# Nanobody substitutions against a barstar family protein from Chitinibacter

A lone histidine stands out among the acidic, polar and hydrophobic residues of this mostly helical binding site. The target is a barstar family protein from Chitinibacter, possibly one domain of it, and the binder is a 123-residue nanobody (VHH). All structures and effects described here come from models, and none has been checked by experiment.

Target sequence: MPSHTTLTLCQVHSLAELYQQIGAQIPADEAFGHNLDGLYDLLANNLAGPVQLNWPDFTQASQHLNPHELSAIENLLHEISSERADFSLQLK

Starting nanobody: QVQLQESGGGLVQAGGSLRLTCALSERSILDYNVGWFRQPPGKEREFVASLRGVDGSTHYTDSVKGRFTISRDNAENTLYLQMNSLKTEDTAVYYCAAAEAYRRLTEETADYWGQGTQVTVSS

Computed backbone of the complex, before any changes:
């Protein structure tokens, strides 16, 4: 049966922690480089769709991530959503 | 928006060293994947090295690995390229360029460019 991938981020205190949380929620053989390029390749290319990424405390992330980190990850996620019709993004 | 200004080019003998500087203004280097391209005489512009501001990750083209080092000074909002063991084939106009921080730095993704600085390596 085709599978649906749901990724949930919560209480992210650094980009490194973001990568760790995502890595814990994907199959071990989908390991990715823990950097923005590796994350992009995983989410845009390597994960079979459909993919949903939820970040229910996104608006609180500014308390822990600096503005540059937050902006980079937010822009990356929106770019993937625009490129890939089976990728959905819920930033709350 | 971000403005890029290169300096440090010049004439140097093979085996010598040069340090290129790219000063960024208007926006923080932390918001960009920044780096260097070069255009050898009569050839197309090619990627040399990049440094992603937000996490410090670096990439180099194979022909410069071990000889060139890209680095930055966040407080001065400045990017550097230390070029050691220079060869005549390193002769080119070197350009500082920037892409959004979340993108790889390529000719296609680089939205901002400096004016270029000439590096000439004589034998």
């Amino acid at each position: 049966m085709p599978s649906h991938t749901t990724l949930t981020l919560c209480q992210v205190h650094s980009l490194a922690e973001l990568y760790q949380q995502i890595g814990a929620q994907i199959p071990a053989d989908e390991a990715f480089g823990h950097n923005l390029d590796g994350l992009y390749d995983l989410l845009a290319n390597n994960l079979a769709g459909p993919v949903q990424l939820n970040w229910p405390d996104f608006t609180q992330a500014s308390q822990h991530l600096n503005p540059h980190e937050l902006s980079a990850i937010e822009n990356l996620l929106h770019e993937i959503s625009s490129e890939r019709a089976d990728f959905s993004l819920q930033l709350k | 928006q971000v403005q890029l200004q290169e300096s440090g080019g010049g004439l140097v003998q093979a085996g010598g060293s040069l340090r290129l500087t790219c000063a960024l203004s208007e926006r923080s280097i932390l918001d960009y994947n920044v780096g260097w391209f070069r255009q050898p005489p009569g050839k197309e512009r090619e990627f040399v090295a990049s440094l992603r501001g937000v996490d410090g990750s670096t990439h180099y083209t194979d022909s410069v690995k071990g000889r060139f080092t890209i680095s930055r000074d966040n407080a001065e909002n400045t990017l550097y390229l230390q070029m050691n063991s220079l060869k005549t084939e390193d002769t080119a106009v070197y350009y500082c360029a920037a892409a959004e921080a979340y993108r790889r730095l390529t000719e296609e993704t680089a939205d901002y460019w400096g004016q270029g600085t000439q590096v000439t390596v004589s034998s």

Numbering runs sequentially along each chain, without an antibody numbering scheme. Every substitution is in the nanobody, and each variant is built from and compared with the parent, the best design up to that point.

## 1. Leu30Ala + Asp31Asn

In CDR1, Leu30 and Asp31 both rest against target His68, and Asp31 hydrogen-bonds to it. The predicted result for binding is a large loss relative to the parent. No reliable complex emerges. Alanine offers less packing surface and asparagine lacks the charge, so either could loosen the hold on the histidine.

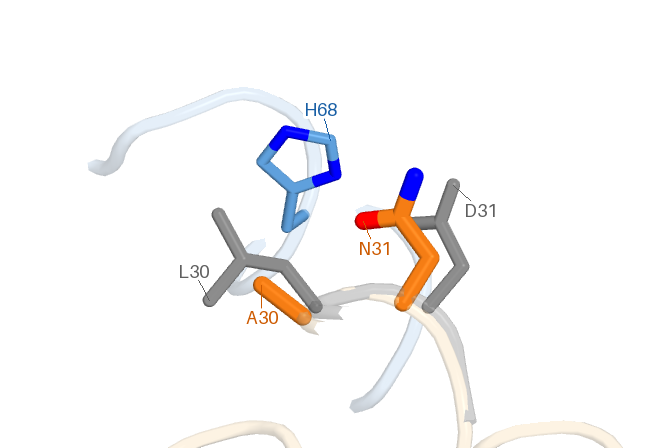
Leu30Ala + Asp31Asn laid onto the parent's pose near target His68, with old side chains in gray, new ones in orange and target residues in blue. In every panel, a dashed line is a polar contact in that particular model; the discussion ignores those that don't recur across predictions.

## 2. Asp31Ser + Val54Ile

Asp31 hydrogen-bonds to target His68, while Val54 in CDR2 packs against target His68 and Glu69. When both are replaced, binding is expected to weaken sharply. The model cannot place the nanobody with confidence. Serine may be too short to reach the histidine, though the paired substitutions cannot be separated here.

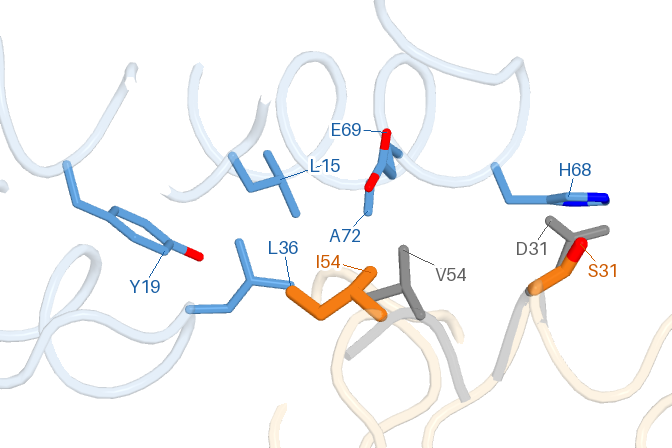
Asp31Ser + Val54Ile laid onto the parent's pose near target Leu36, His68 and Glu69.

## 3. Asp55Glu

Asp55 in CDR2 only grazes target Asn35 and Leu36. Asp55Glu is predicted to strengthen binding, and the variant becomes the parent. Glu55 packs against target Leu15, Tyr19, Asn35 and Leu36, hydrogen-bonding to Tyr19 and the Leu36 backbone. Nanobody Val54 also picks up target Ala72. The extra methylene probably lets the same carboxylate reach partners that were too distant.

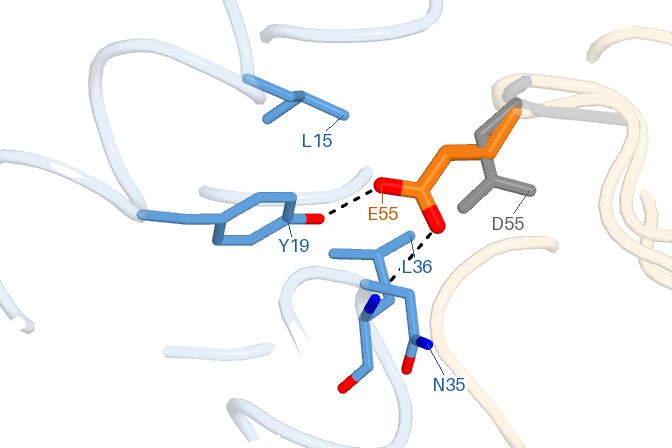
Asp55Glu with target Leu15, Tyr19, Asn35 and Leu36.

## 4. Asp31Thr + Tyr102Leu

Asp31 hydrogen-bonds to target His68, and Tyr102 in CDR3 lies along target Ala72, Asn75, Leu76 and Glu79. For this variant, modelled binding falls far below the parent's. Its placement is uncertain. Threonine removes a charge and leucine removes a broad aromatic face, and either could matter.

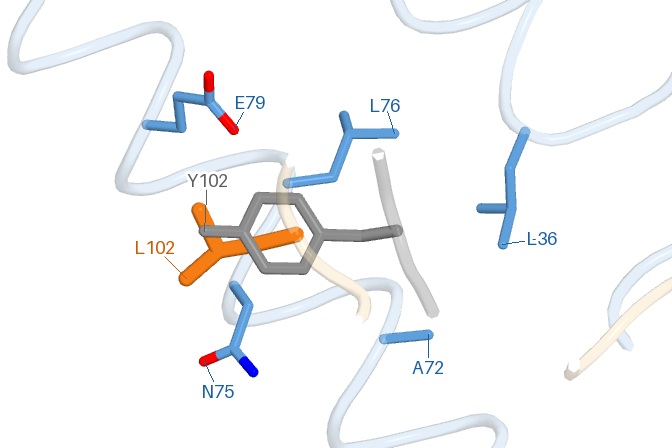
Tyr102Leu with target Ala72, Asn75, Leu76 and Glu79.

## 5. Leu30Ile

Leu30 leans on target His68. With isoleucine in its place, binding is expected to weaken, and the parent stays. Ile30 still touches the histidine, but nanobody Glu55 no longer packs against target Tyr19. Branching closer to the backbone may nudge the fit, though the local contacts do not explain the loss.

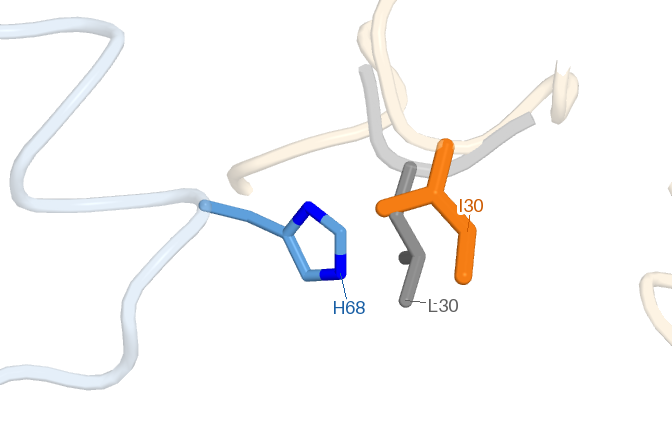
Leu30Ile beside target His68.

## 6. Arg103Phe

Arg103 in CDR3 forms a salt bridge with target Glu79. The predicted effect of Arg103Phe is to weaken binding greatly. Phe103 merely brushes target Asn75. Nanobody His59 gains contact with target Asp37, while Val54 loses target Ala72. The likely cost is the salt bridge, which a neutral ring cannot replace.

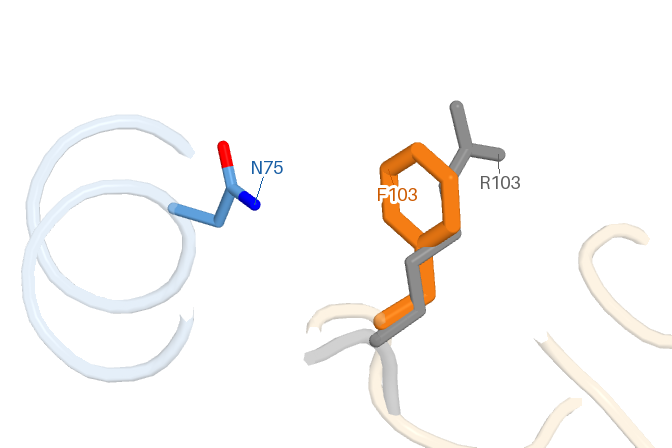
Arg103Phe near target Asn75, with the parent laid onto the variant's pose.

## 7. Leu30Gln + Arg52Val

Leu30 touches target His68, while Arg52 in CDR2 packs against target Leu36 and pairs with Asp37. The computed result is a large loss of binding. Gln30 keeps the histidine contact and adds a hydrogen bond, but Val52 has no lasting partner. Nanobody Val54 trades target His68 and Ala72 for Leu36, and Glu55 loses its packing on target Tyr19. The missing salt bridge is a plausible cause, although it is not isolated.

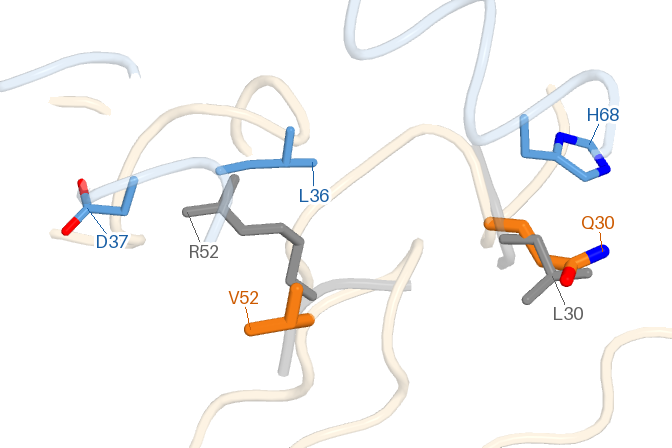
Leu30Gln + Arg52Val with target Leu36, Asp37 and His68.

## 8. Leu30Ile + Val54Ile

Leu30 contacts target His68, and Val54 contacts target His68 and Ala72. When both become isoleucine, binding is predicted to strengthen, and both substitutions are carried forward.

Ile30 stays on target His68, while Ile54 spans target Leu36, His68 and Glu69. Nanobody Tyr102 gains target Leu36 and Tyr40, and Arg52 moves from target Leu36 to Asn35. Glu55 gives up target Leu15 and its hydrogen bond to Tyr19. Since Leu30Ile alone is unfavorable in the same parent, Val54Ile makes the difference, perhaps by filling space between target Leu36 and His68.

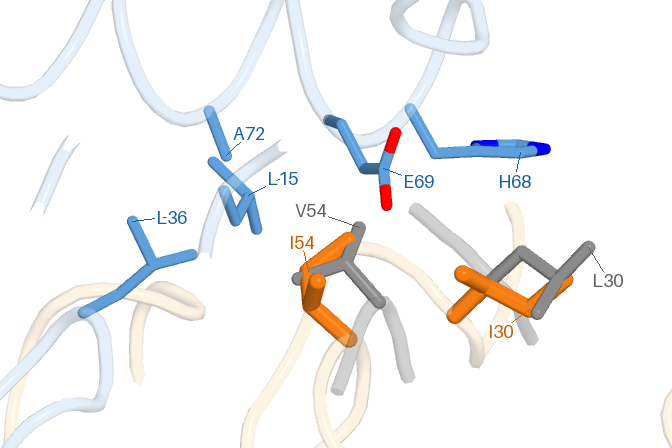
Leu30Ile + Val54Ile with target Leu36, His68, Glu69 and Ala72.

## 9. Asp31Trp + Ala101Leu

Asp31 hydrogen-bonds to target His68, and Ala101 in CDR3 lightly touches target Leu36 and Ala72. Enlarging both is predicted to weaken binding severely. No dependable pose results. Tryptophan removes the carboxylate, and either larger side chain may crowd the interface.

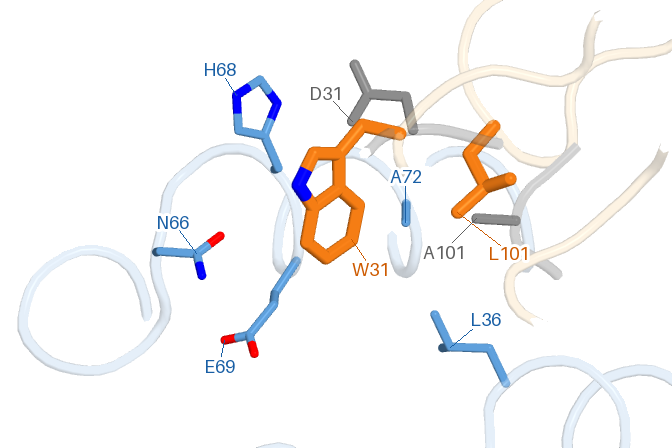
Asp31Trp + Ala101Leu with target Leu36, His68 and Ala72.

## 10. Tyr102Arg

Tyr102 now packs against target Leu36, Tyr40, Asn75, Leu76 and Glu79, and hydrogen-bonds to Glu79. Predicted binding for Tyr102Arg is far poorer than for the parent. The model finds no convincing arrangement. Arginine could in principle pair with the glutamate, but it is probably a poor substitute for a ring among hydrophobic neighbors.

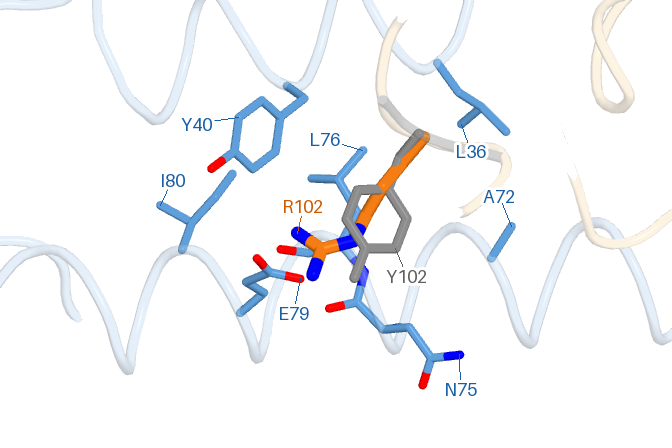
Tyr102Arg laid onto the parent's pose near target Leu36, Tyr40, Leu76 and Glu79.

## 11. Asp31Asn + Ile54Ser

Asp31 hydrogen-bonds to target His68, and Ile54 sits against target Leu36, His68 and Glu69. With this pair applied, binding is expected to weaken greatly. The complex is poorly defined. Serine sheds hydrophobic bulk and asparagine sheds charge, so both contacts with the histidine may suffer.

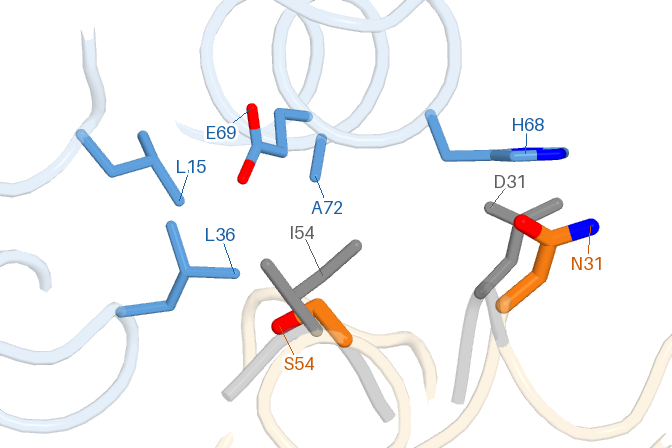
Asp31Asn + Ile54Ser with target Leu36, His68 and Glu69.

## 12. Ser28Asp + Tyr102Asn

Ser28 in CDR1 skims target His68, while Tyr102 covers the patch from target Leu36 to Glu79. The predicted effect is much weaker binding.

The nanobody shifts, and Asp28 finds no steady partner. Asn102 touches target Ser71 and Ala72, with a hydrogen bond to Ser71 and a backbone-mediated one to Asn75. Nanobody Ile30 and Asp31 lose their hold on target His68, Arg52 returns from target Asn35 to Leu36, and Glu55 regains target Leu15 and Tyr19. The new polar contacts apparently cannot offset the lost packing, though Asp28 may also contribute.

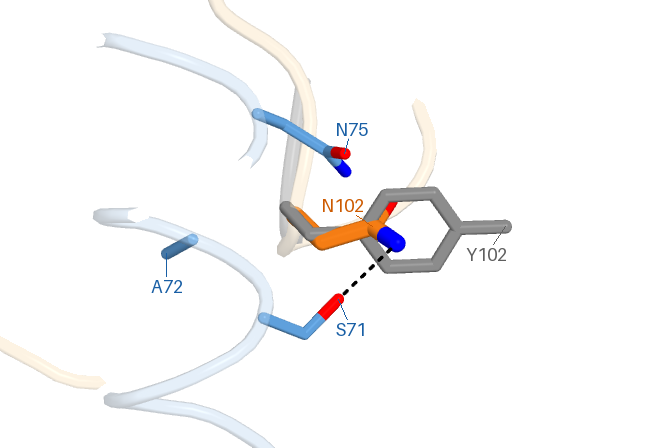
Tyr102Asn near target Ser71, Ala72 and Asn75, with the parent laid onto the variant's pose.

## 13. Val34Thr + Glu107Pro

Neither Val34 in CDR1 nor Glu107 in CDR3 makes sustained contact with the target. The predicted result for binding is a gain, and this variant becomes the parent. The new residues also stay off the target, so contacts do not explain it. Proline might stiffen CDR3, or losing a negative charge might suit the acidic site, but neither substitution is tested alone.

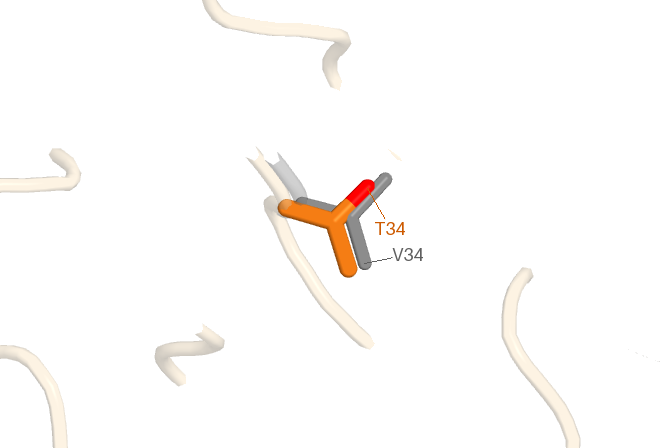
Val34Thr, with no target residue near enough to be drawn.

## 14. Ile54Lys + Tyr102Met

Ile54 touches target Leu36, His68 and Glu69, and Tyr102 fills the patch between target Leu36 and Glu79. When both are replaced, binding is expected to drop steeply. The nanobody has no well-supported position. Lysine brings charge to a partly hydrophobic spot, and methionine lacks both ring and hydroxyl, so either may be responsible.

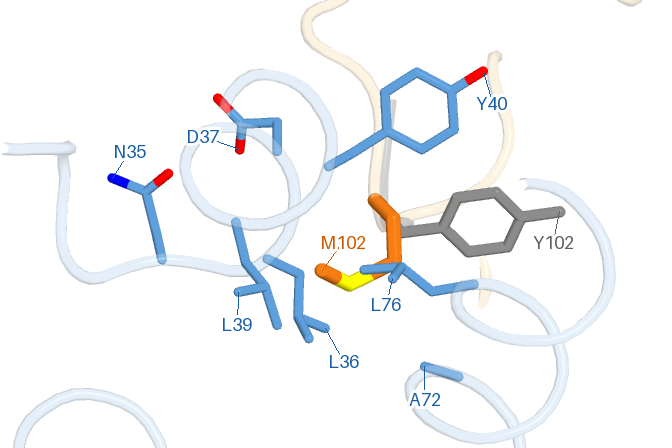
Tyr102Met laid onto the parent's pose near target Leu36, Tyr40, Ala72 and Leu76.

## 15. Ile30Thr + Ile54Tyr

Both isoleucines pack against target His68, and Ile54 also meets target Leu36 and Glu69. These substitutions are predicted to weaken binding by a wide margin. No trustworthy pose is obtained. Threonine offers less nonpolar surface, and tyrosine may be too large for position 54.

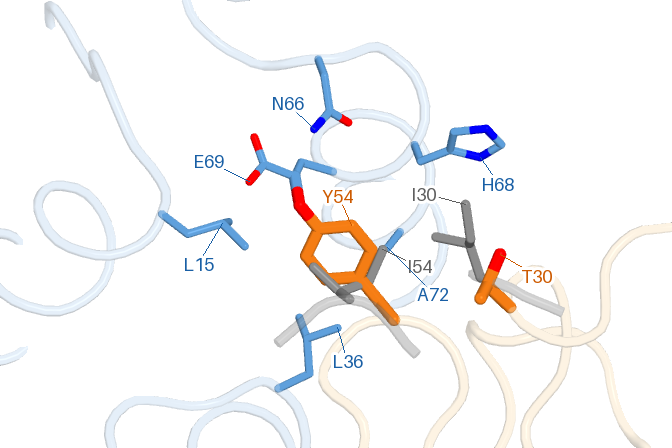
Ile30Thr + Ile54Tyr with target Leu36, His68 and Glu69.

## 16. Arg103Val

Arg103 lies against target Tyr40 and forms its salt bridge with Glu79. Modelled binding for Arg103Val shows a large loss. The pose is unresolved. Valine, like phenylalanine, is uncharged, which supports the inference that pairing with the glutamate matters.

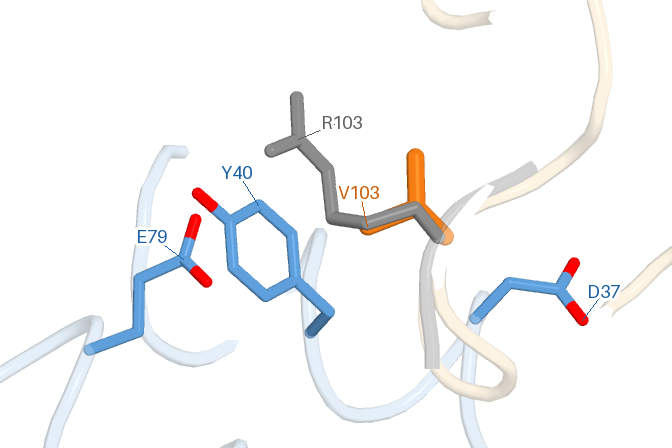
Arg103Val laid onto the parent's pose near target Asp37, Tyr40 and Glu79.

## 17. Glu55Asp

Glu55 touches target Asn35 and hydrogen-bonds to the Leu36 backbone, despite sitting near the like charge of Asp37. With aspartate restored, binding is expected to weaken sharply. The model no longer settles on a pose. Shorter reach is the likely reason, consistent with variant 3, though it does not explain why the starting design could dock with Asp55.

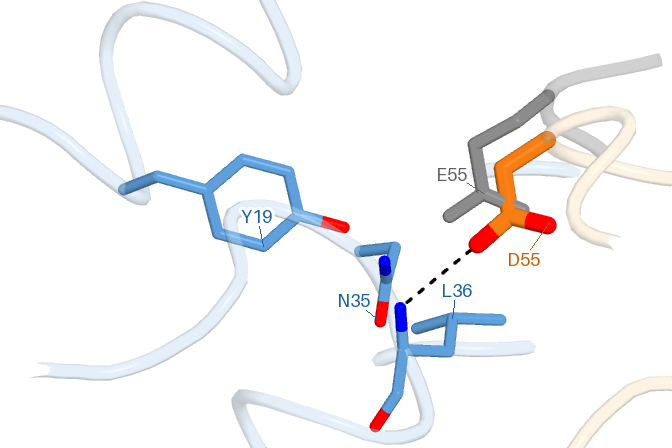
Glu55Asp with target Tyr19, Asn35 and Leu36.

## 18. Arg52Ile + Arg103Lys

Arg52 touches target Asn35 and pairs with Asp37, while Arg103 touches target Tyr40 and pairs with Glu79. The predicted effect of replacing both is far weaker binding. No credible complex forms in the model. Isoleucine cannot make a salt bridge, and lysine keeps the charge without the flat guanidinium group. Whether lysine alone would serve remains open.

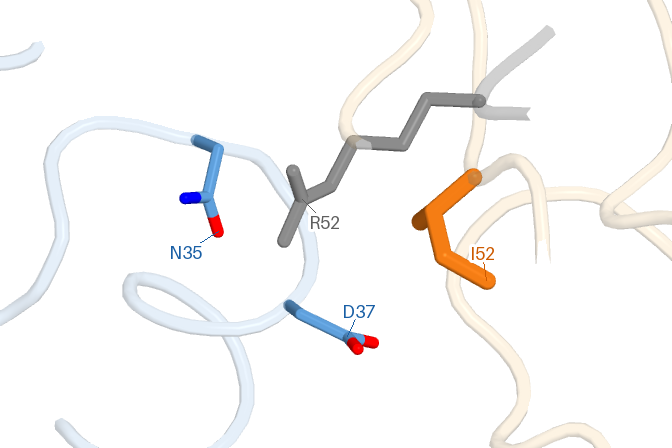
Arg52Ile with target Asn35 and Asp37.

## 19. Ile54Pro + Arg104Glu

Ile54 contacts target Leu36, His68 and Glu69, and Arg104 in CDR3 rests on target Asp37. The computed result is a large loss of binding. Pro54 keeps Leu36 and Glu69 but loses the histidine, and Glu104 stays against Asp37. Nanobody Glu55 regains target Leu15 and Tyr19, Arg103 adds a salt bridge to target Glu83, and Tyr102 loses its hydrogen bond to target Glu79. Charge repulsion at position 104 and reduced packing at 54 are both plausible causes.

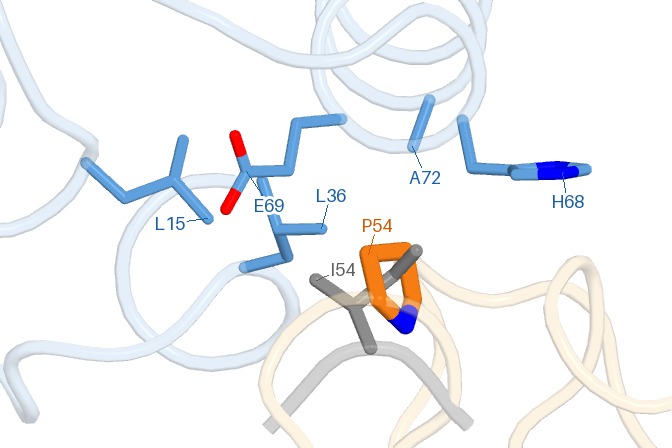
Ile54Pro with target Leu36, His68 and Glu69.

## The best design

Variant 13 is the best overall, carrying Leu30Ile + Val34Thr + Val54Ile + Asp55Glu + Glu107Pro. Its interface is modelled with confidence, and its predicted binding is far better than that of the starting nanobody.

Final nanobody: QVQLQESGGGLVQAGGSLRLTCALSERSIIDYNTGWFRQPPGKEREFVASLRGIEGSTHYTDSVKGRFTISRDNAENTLYLQMNSLKTEDTAVYYCAAAEAYRRLTPETADYWGQGTQVTVSS

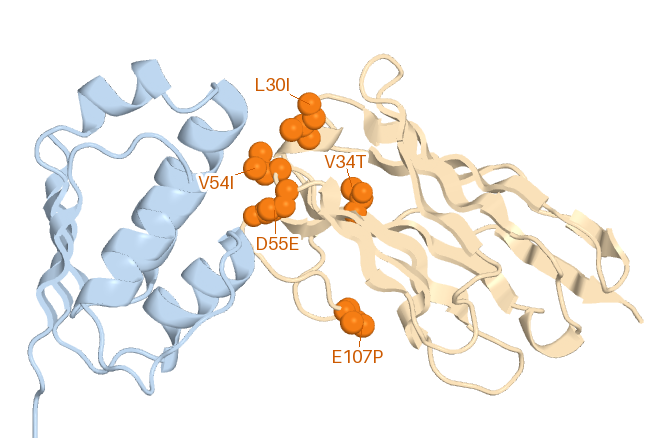
The final complex, with the target in pale blue, the nanobody in pale orange and side chains that differ from the start as orange spheres.

## What the target wants from a binder

Around target His68, the predictions favor aliphatic side chains at nanobody positions 30 and 54, best as a pair of isoleucines, with Asp31 supplying a hydrogen bond. Every variant lacking Asp31 fares badly, although each also carries a second substitution.

At position 55, they favor glutamate, which is long enough to reach the backbone of target Leu36. At 102 they favor tyrosine, whose ring covers the patch around target Leu36, Tyr40 and Leu76 while it hydrogen-bonds to Glu79.

The target's acidic residues are best matched by arginines: Arg103 for Glu79, and Arg52 and Arg104 for Asp37. Only the Arg103 preference rests on single substitutions. Away from the interface, Thr34 and Pro107 are favored together.

The predictions argue against a neutral residue at 103, a shorter acid at 55 and arginine at 102. On the weaker evidence of paired substitutions, they also discourage other nonaromatic residues at 102, loss of the charge at 31 or 52, an acid at 104, and polar, aromatic or proline residues at 54.